The starting design is a 124-residue nanobody that sits across the exposed strands of the cold shock-like protein CspD, from Gammaproteobacteria, and reaches into the neighbouring loops.

The target sequence is: MHSGSVKWFNNAKGYGFIVCEEFNEDLFIHYSAIKVEGYKTLKAGQAVTFQVEPGKRGLHAIDITPVTTSQSDSPQQEEKGEVAQQKQTA

The starting sequence is: QVQLVESGGGLVQAGGSLTLSCVASGRTSSIATMGWFRQAPGKEREFVAAIIFELDHINYADSVKGRFTISRDDAKNTVYLQMNSLKPEETAVYYCAAKSGWGTYDRAEAYEYWGQGTQVTVSS

The predicted pose of the binder on its target:
Amino acid sequence: MHSGSVKWFNNAKGYGFIVCEEFNEDLFIHYSAIKVEGYKTLKAGQAVTFQVEPGKRGLHAIDITPVTTSQSDSPQQEEKGEVAQQKQTA
Amino acid sequence: QVQLVESGGGLVQAGGSLTLSCVASGRTSSIATMGWFRQAPGKEREFVAAIIFELDHINYADSVKGRFTISRDDAKNTVYLQMNSLKPEETAVYYCAAKSGWGTYDRAEAYEYWGQGTQVTVSS
């Protein structure tokens, strides 16, 4: 069981990364690995607990559980997670 | 086993534009992430931009957002950096880098392959 924080999460595409001091690399999140009913999104800075497995492109976080200290600690800031990306056509 | 070659550097006036290219060759199917870094004299190598191919994810350093654009041409194994509104402090050697993983795309020490660098000089 590891603890870390969400670096960013793209709600539209359902993936992102976790930063954890235990690892030399960011850990990949796929929305299907978020272990809560109905809570398939994460926000930058969200504290999480998780397990780690190796993946084709690096470490993956699985069994991802948000760490909730209170309801007020879940701000709606995810709309700003891709600052200055308006010039990019993906 | 992967070679990266940058081109497109040169001298440009402040406020001007340049497009850098990075051509990858060799075992390019193993490359998942490519990025641009730069190093000014006396400074550490600094993250500029990265693209994660399979996720179609692009990230920029805050200092270049809105002015620089990273893009790719998969058929040519080439990544581009379009630099607009250049400032004198952006004078540096610009490096293309590549790695097989997705994580830590904004840290130079995570990259496995590096080009030789191309000099960009922005005159005031």

Numbering is sequential along each chain and follows no antibody scheme. Every structure described, like every gain, loss or tie, is a computational estimate and not a measurement.

The binder's I52, L55 and H57 in CDR2, with W102 and Y105 in CDR3, cover an aromatic patch formed by target W8, Y15, F17 and F28. All three CDRs converge on target R57, which forms a salt bridge with binder E54. Binder D56 and D106 pair with target K13 and K7, respectively.

Trial 1 makes the change G103K in CDR3, where the glycine only grazes target F17 and D26. With lysine in place, the binder is predicted to underperform the starting design, which remains the incumbent, the best design so far. The variant cannot be placed reliably on the target. The loop may need glycine's small size or backbone freedom.

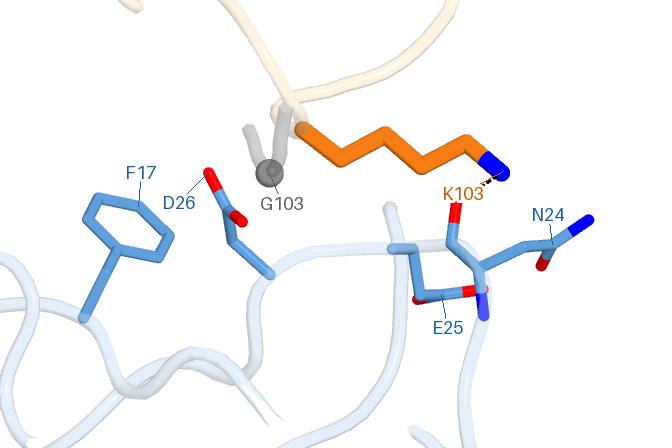
G103K is shown beside target F17, N24, E25 and D26, with the old side chain in gray, the new one in orange and target residues in blue. Each close-up shows one of several predicted models, with close polar atoms joined by dashes; a bond that most other predictions lack is treated as absent in the text.

Trial 2, H57I, replaces a CDR2 histidine that rests against target W8. Predicted recognition of the target is better, and the variant becomes the incumbent. The isoleucine meets both target W8 and Y15, while the pose shifts and binder L55 leaves target F17. A branched hydrocarbon probably suits these aromatic faces better than the polar imidazole does.

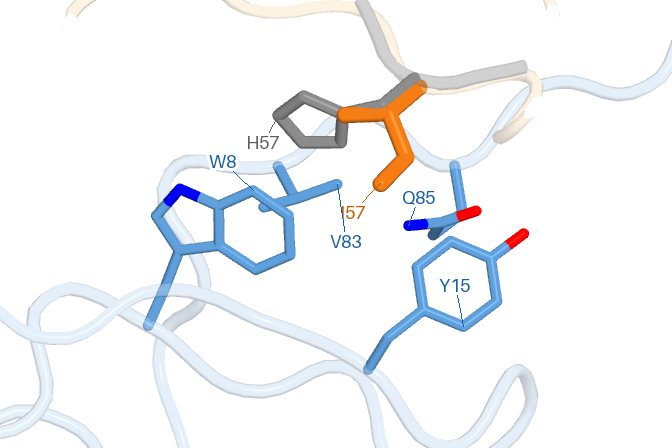
H57I is shown with target W8 and Y15.

Trial 3, N59G, removes a CDR2 side chain that brushes target W8. As a result, predicted affinity is lost, and the incumbent stands. The glycine has no persistent contact, and the binder shifts. Since the original contact is marginal, the cost may come from a more flexible backbone.

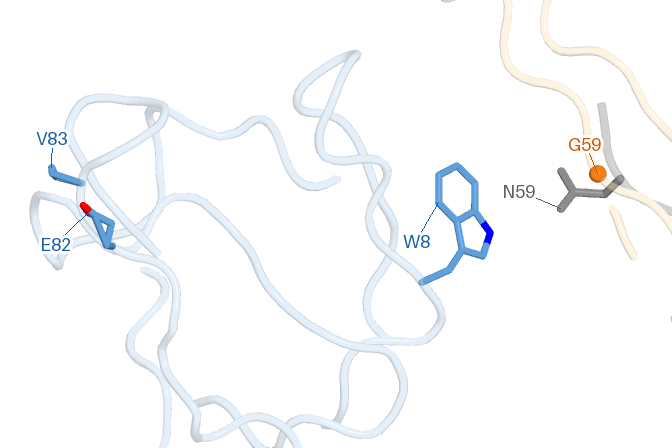
N59G is shown near target W8.

Trial 4 combines N59V, at that same position, with G101H, at a CDR3 glycine that lightly touches target R57. Versus the incumbent, this variant is expected to be the stronger binder, and both changes are carried forward. The valine makes no lasting contact, whereas the histidine hydrogen-bonds to target E25 and lies against E25, R57 and G58. Bridging these target loops is a plausible source of the gain, although this trial cannot separate the two changes.

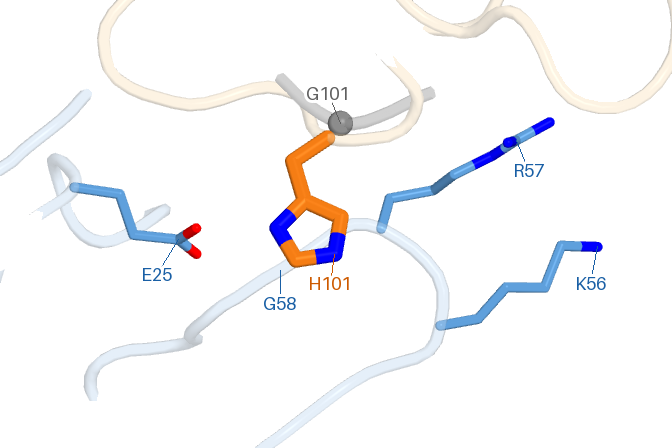
G101H is shown among target E25, K56, R57 and G58.

Trial 5 introduces D56T in CDR2, where the aspartate no longer holds a steady contact in the incumbent. With threonine in place, the modelled binder appears to match the incumbent, and the change is not kept. The threonine only skims target K13, suggesting that a negative charge here matters little.

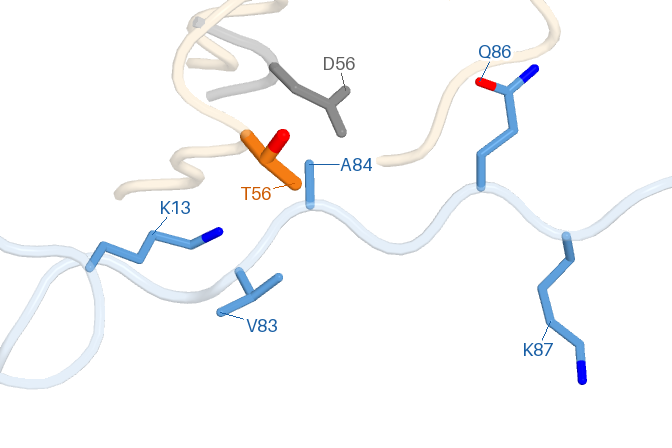
D56T is shown near target K13.

Trial 6, T104S, trims a methyl group from a CDR3 residue that leans on target E25 and hydrogen-bonds with target D26. Computed recognition improves, and this variant is the new incumbent. Serine preserves those contacts, and binder R107 gains a hydrogen bond to the backbone of target N24. The smaller side chain may let the loop settle more comfortably while retaining its hydroxyl.

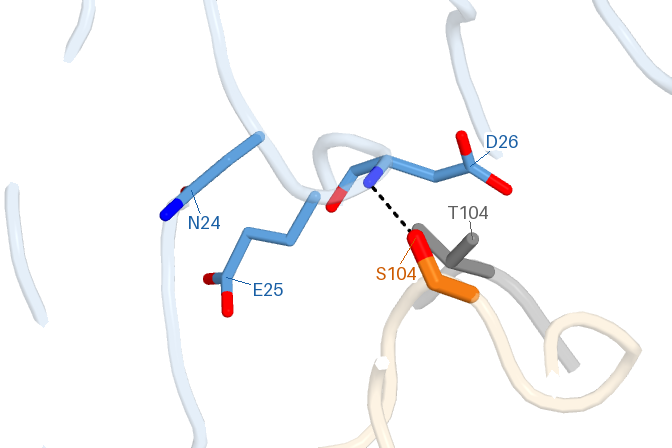
T104S is shown alongside target N24, E25 and D26.

Trial 7 pairs I31P, at a CDR1 residue in glancing contact with target R57, with S104V, at the serine adjoining target E25 and D26. Predicted affinity falls sharply, and the pair is discarded. No dependable pose emerges. Proline may distort CDR1, and valine lacks the serine hydroxyl, so either could be responsible.

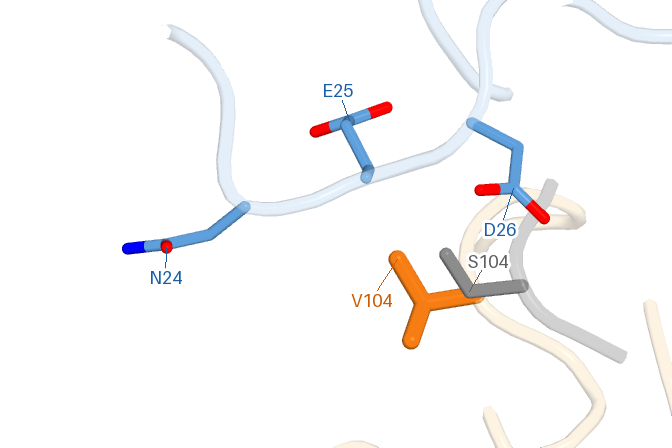
S104V is shown with target N24, E25 and D26.

Trial 8 makes D56T and I57M in CDR2. The aspartate now has a backbone hydrogen bond to target K13, and the isoleucine contacts target W8 and Y15. The variant is predicted to be a weaker binder than the incumbent, which stays. Threonine keeps the hydrogen bond and methionine additionally reaches target F17. Elsewhere, binder Y105 gains contact with target K7, and binder H101 loses its packing against target E25. The earlier tie for D56T casts suspicion on the methionine.

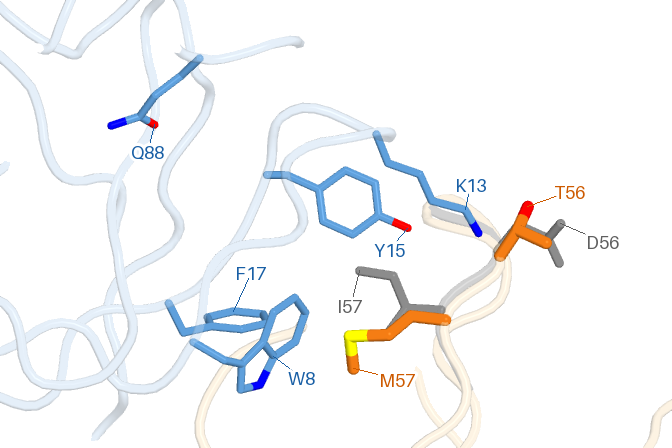
I57M and D56T are shown with target W8, K13, Y15 and F17.

Trial 9 joins I57L, again over target W8 and Y15, with R107N, at the CDR3 arginine bonded to the backbone of target N24. With both in place, the binder is computed to equal the incumbent, and neither is adopted. Leucine retains only target W8, and asparagine has no stable contact. Unless the changes offset each other, leucine seems an adequate substitute and the arginine's bond dispensable.

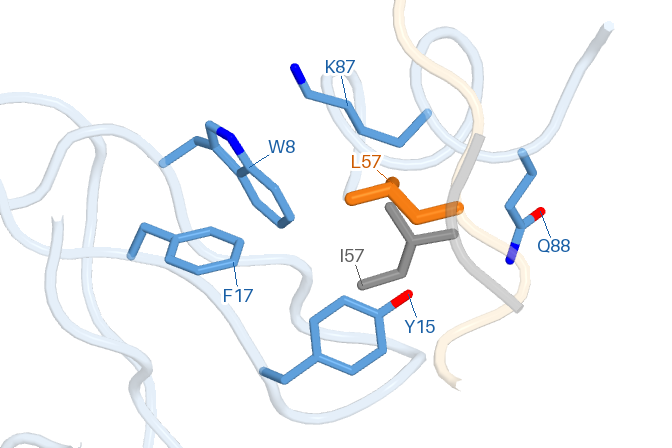
I57L is shown with target W8, Y15 and F17.

Trial 10, Y105N, replaces a CDR3 tyrosine that hydrogen-bonds to target W8 and lies against W8 and F17. Predicted recognition is poorer, so tyrosine stays. Asparagine scarcely reaches either ring, and binder H101 loses its packing with target E25. A short amide apparently cannot replace the broad surface that tyrosine offers the aromatic patch.

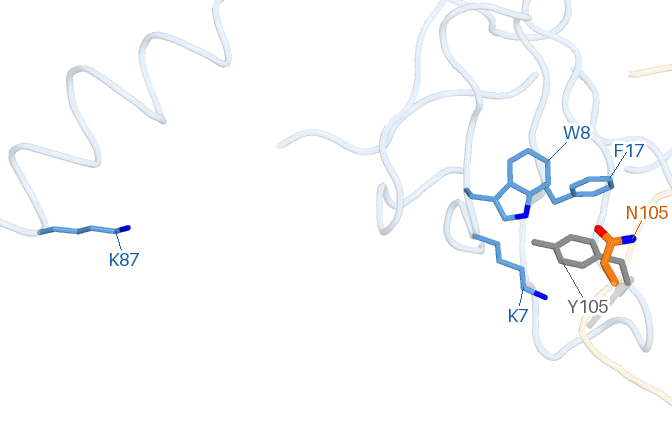
Y105N is shown with target K7, W8 and F17.

Trial 11 combines I31L, at the fringe of target R57, with S104D, at the serine against target E25 and D26. As a result, a great deal of predicted affinity is lost, and the incumbent is retained. Leucine remains as peripheral as isoleucine. Aspartate keeps the hydrogen bonds but brings a negative charge close to both target carboxylates, and binder H101 loses its hydrogen bond and packing with target E25. Repulsion is the likeliest explanation, though the aspartate is not tested alone.

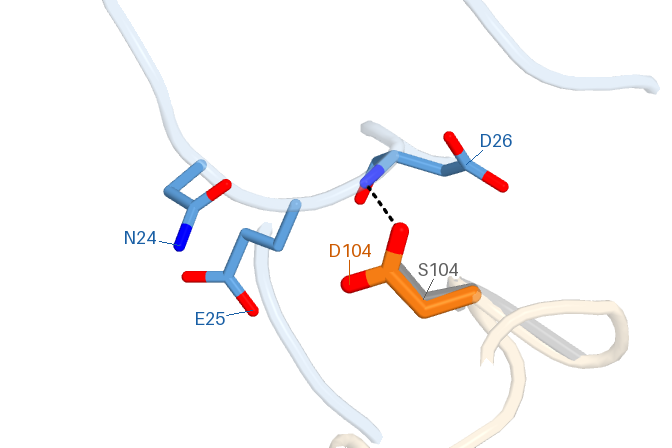
S104D is shown with target N24, E25 and D26, with the old binder laid onto the new pose.

Trial 12, H101G, restores glycine in place of the histidine spanning target E25, R57 and G58. Versus the incumbent, the variant is modelled as the weaker binder, and histidine is kept. Only a faint contact with target R57 survives. This reversion isolates the histidine's contribution and supports its proposed role in trial 4.

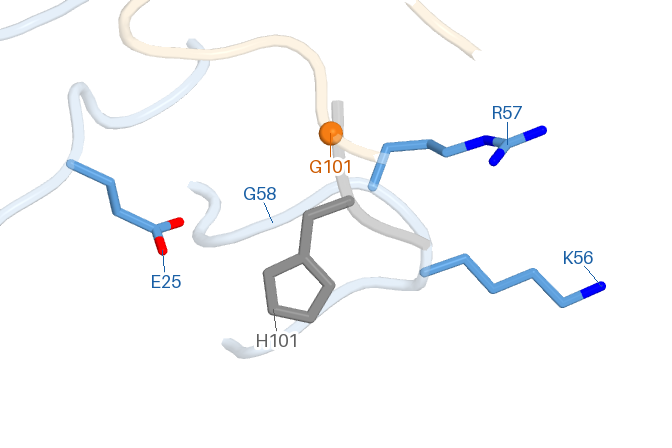
H101G is shown among target E25, K56, R57 and G58.

Trial 13 makes I58N, at a CDR2 position with no consistent target contact, and W102M, at the tryptophan nestled against target F17, F28 and R57. With these in place, the binder is predicted to fall far short of the incumbent, and both are dropped. Asparagine stays out of contact, while methionine keeps the same partners and the main-chain hydrogen bond with target R57. Binder S29 even gains a backbone bond to that arginine, so the contacts do not explain the loss. Methionine may fill the site less fully than an indole, or the isoleucine may support CDR2.

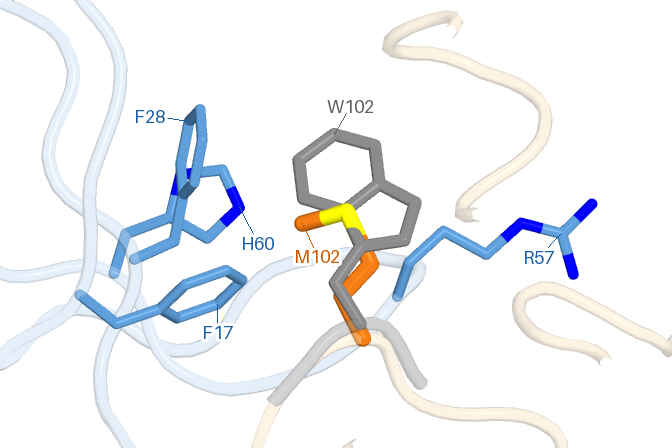
W102M is shown with target F17, F28, R57 and H60.

Trial 14, S104R, puts a positive charge where serine meets target E25 and D26. Computed recognition declines, and serine remains. Arginine contacts target N24 and E25 and hydrogen-bonds to N24, but the pose shifts. The bond to the backbone of target D26 disappears, as does that between binder R107 and target N24. Fit appears to matter more here than complementary charge.

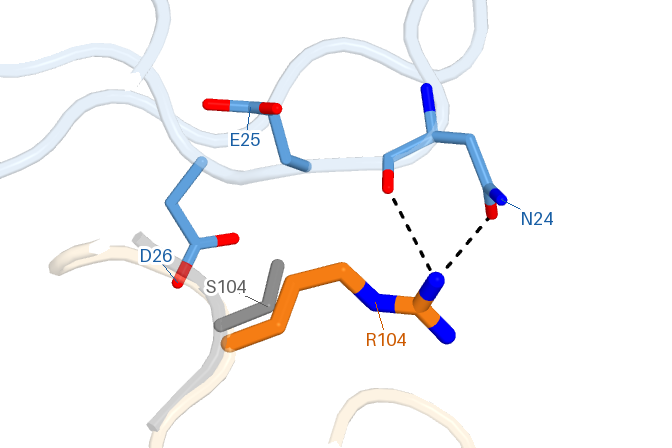
S104R is shown alongside target N24, E25 and D26.

Trial 15 tests I57M alone, at the isoleucine resting on target W8 and Y15. The change costs predicted affinity and is set aside. Methionine again adds target F17 to those partners, so touching more residues does not ensure a better design. Its flexible chain may be costlier to hold in place than branched isoleucine or leucine.

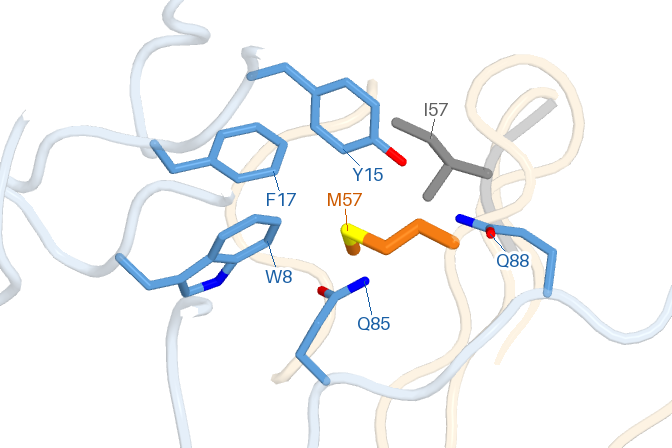
I57M is shown with target W8, Y15 and F17.

Trial 16 pairs S29D, at a CDR1 serine that grazes target R57, with G103R, at the glycine skirting target F17 and D26. The variant is expected to be a much weaker binder than the incumbent and is rejected. Its placement is too uncertain to assign contacts. The result echoes G103K and is consistent with poor tolerance of long, basic side chains there, although S29D may contribute.

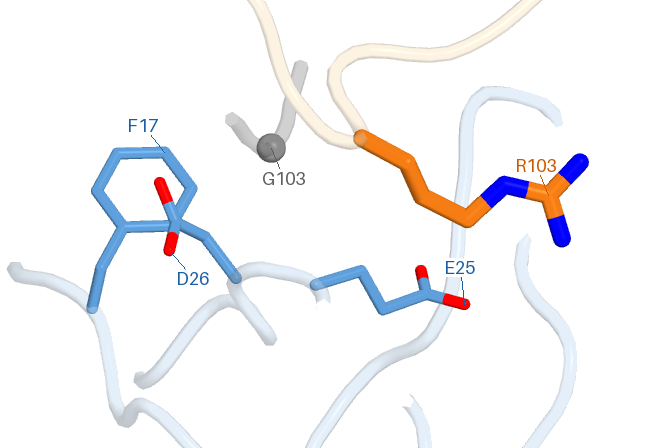
G103R is shown with target F17, E25 and D26.

Trial 17 combines S30F, at a CDR1 residue whose backbone bonds to target R57, with S104T, beside target E25 and D26. Predicted recognition is poorer, leaving the incumbent unchanged. Both positions keep their contacts, but binder H101 no longer packs against target E25. Trial 6 suggests that the restored methyl group could account for this outcome, and the phenylalanine's effect is unresolved.

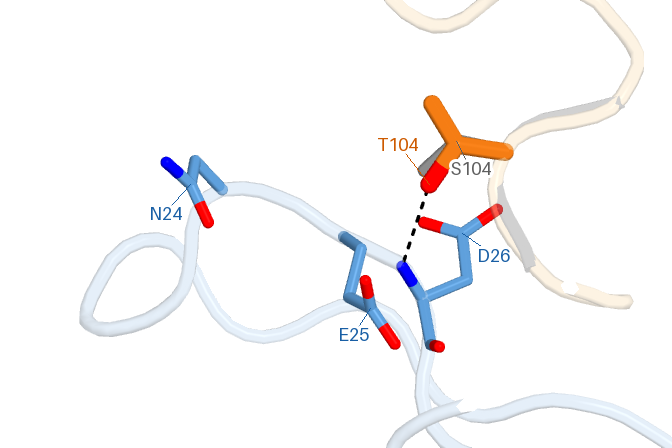
S104T is shown with target N24, E25 and D26.

Trial 18, A32D, replaces a CDR1 alanine that abuts target R57. The resulting loss of predicted affinity is large, and alanine is retained. Aspartate still touches the arginine, but the pose shifts and binder E54 trades its salt bridge with it for simple packing. Binder L55 and D56 lose target Y15 and K13, respectively, while binder S29 bonds to target R57 and binder I57 reaches target F28. A carboxylate in this close space probably disturbs an arrangement that already satisfies the arginine's charge.

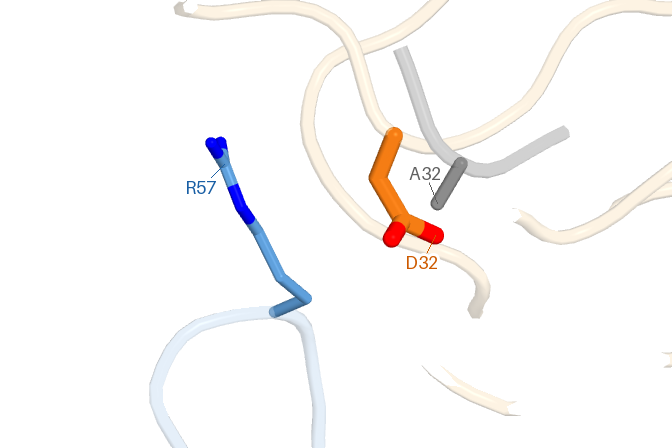
A32D is shown beside target R57.

The best design overall is the incumbent from trial 6, which carries H57I, N59V, G101H and T104S. It is predicted to bind far better than the starting design, with moderate confidence in the modelled interface.

Its sequence is: QVQLVESGGGLVQAGGSLTLSCVASGRTSSIATMGWFRQAPGKEREFVAAIIFELDIIVYADSVKGRFTISRDDAKNTVYLQMNSLKPEETAVYYCAAKSHWGSYDRAEAYEYWGQGTQVTVSS

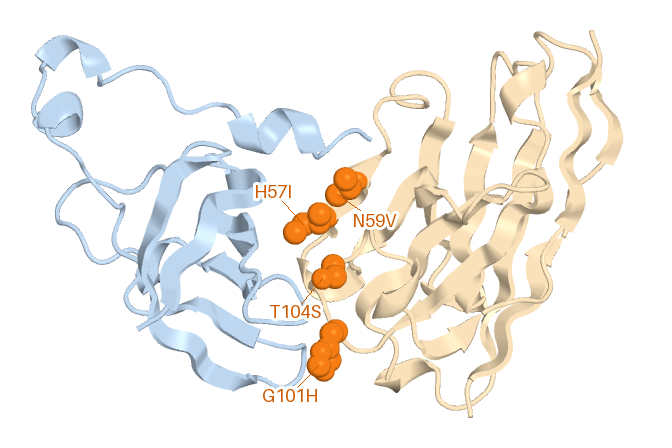
The whole final complex is shown with the target in pale blue, the binder in pale orange and the side chains that differ from the start as orange spheres.

The predictions favor a binder that covers target W8, Y15, F17 and F28 with well-fitting hydrophobic side chains. On the binder, this means a branched aliphatic residue at 57, tyrosine at 105 and probably tryptophan at 102, alongside the unvaried I52 and L55. Against the target's loops, they favor histidine at binder position 101, glycine at 103 and a small, neutral serine at 104, with binder A32 and E54 flanking target R57. Binder positions 56 and 107 appear more permissive. The changes to avoid are aspartate at 32, methionine at 57, glycine at 59, a shorter side chain at 101 or 105, long basic residues at 103, and added bulk or charge at 104, where the evidence against valine and aspartate comes only from paired changes.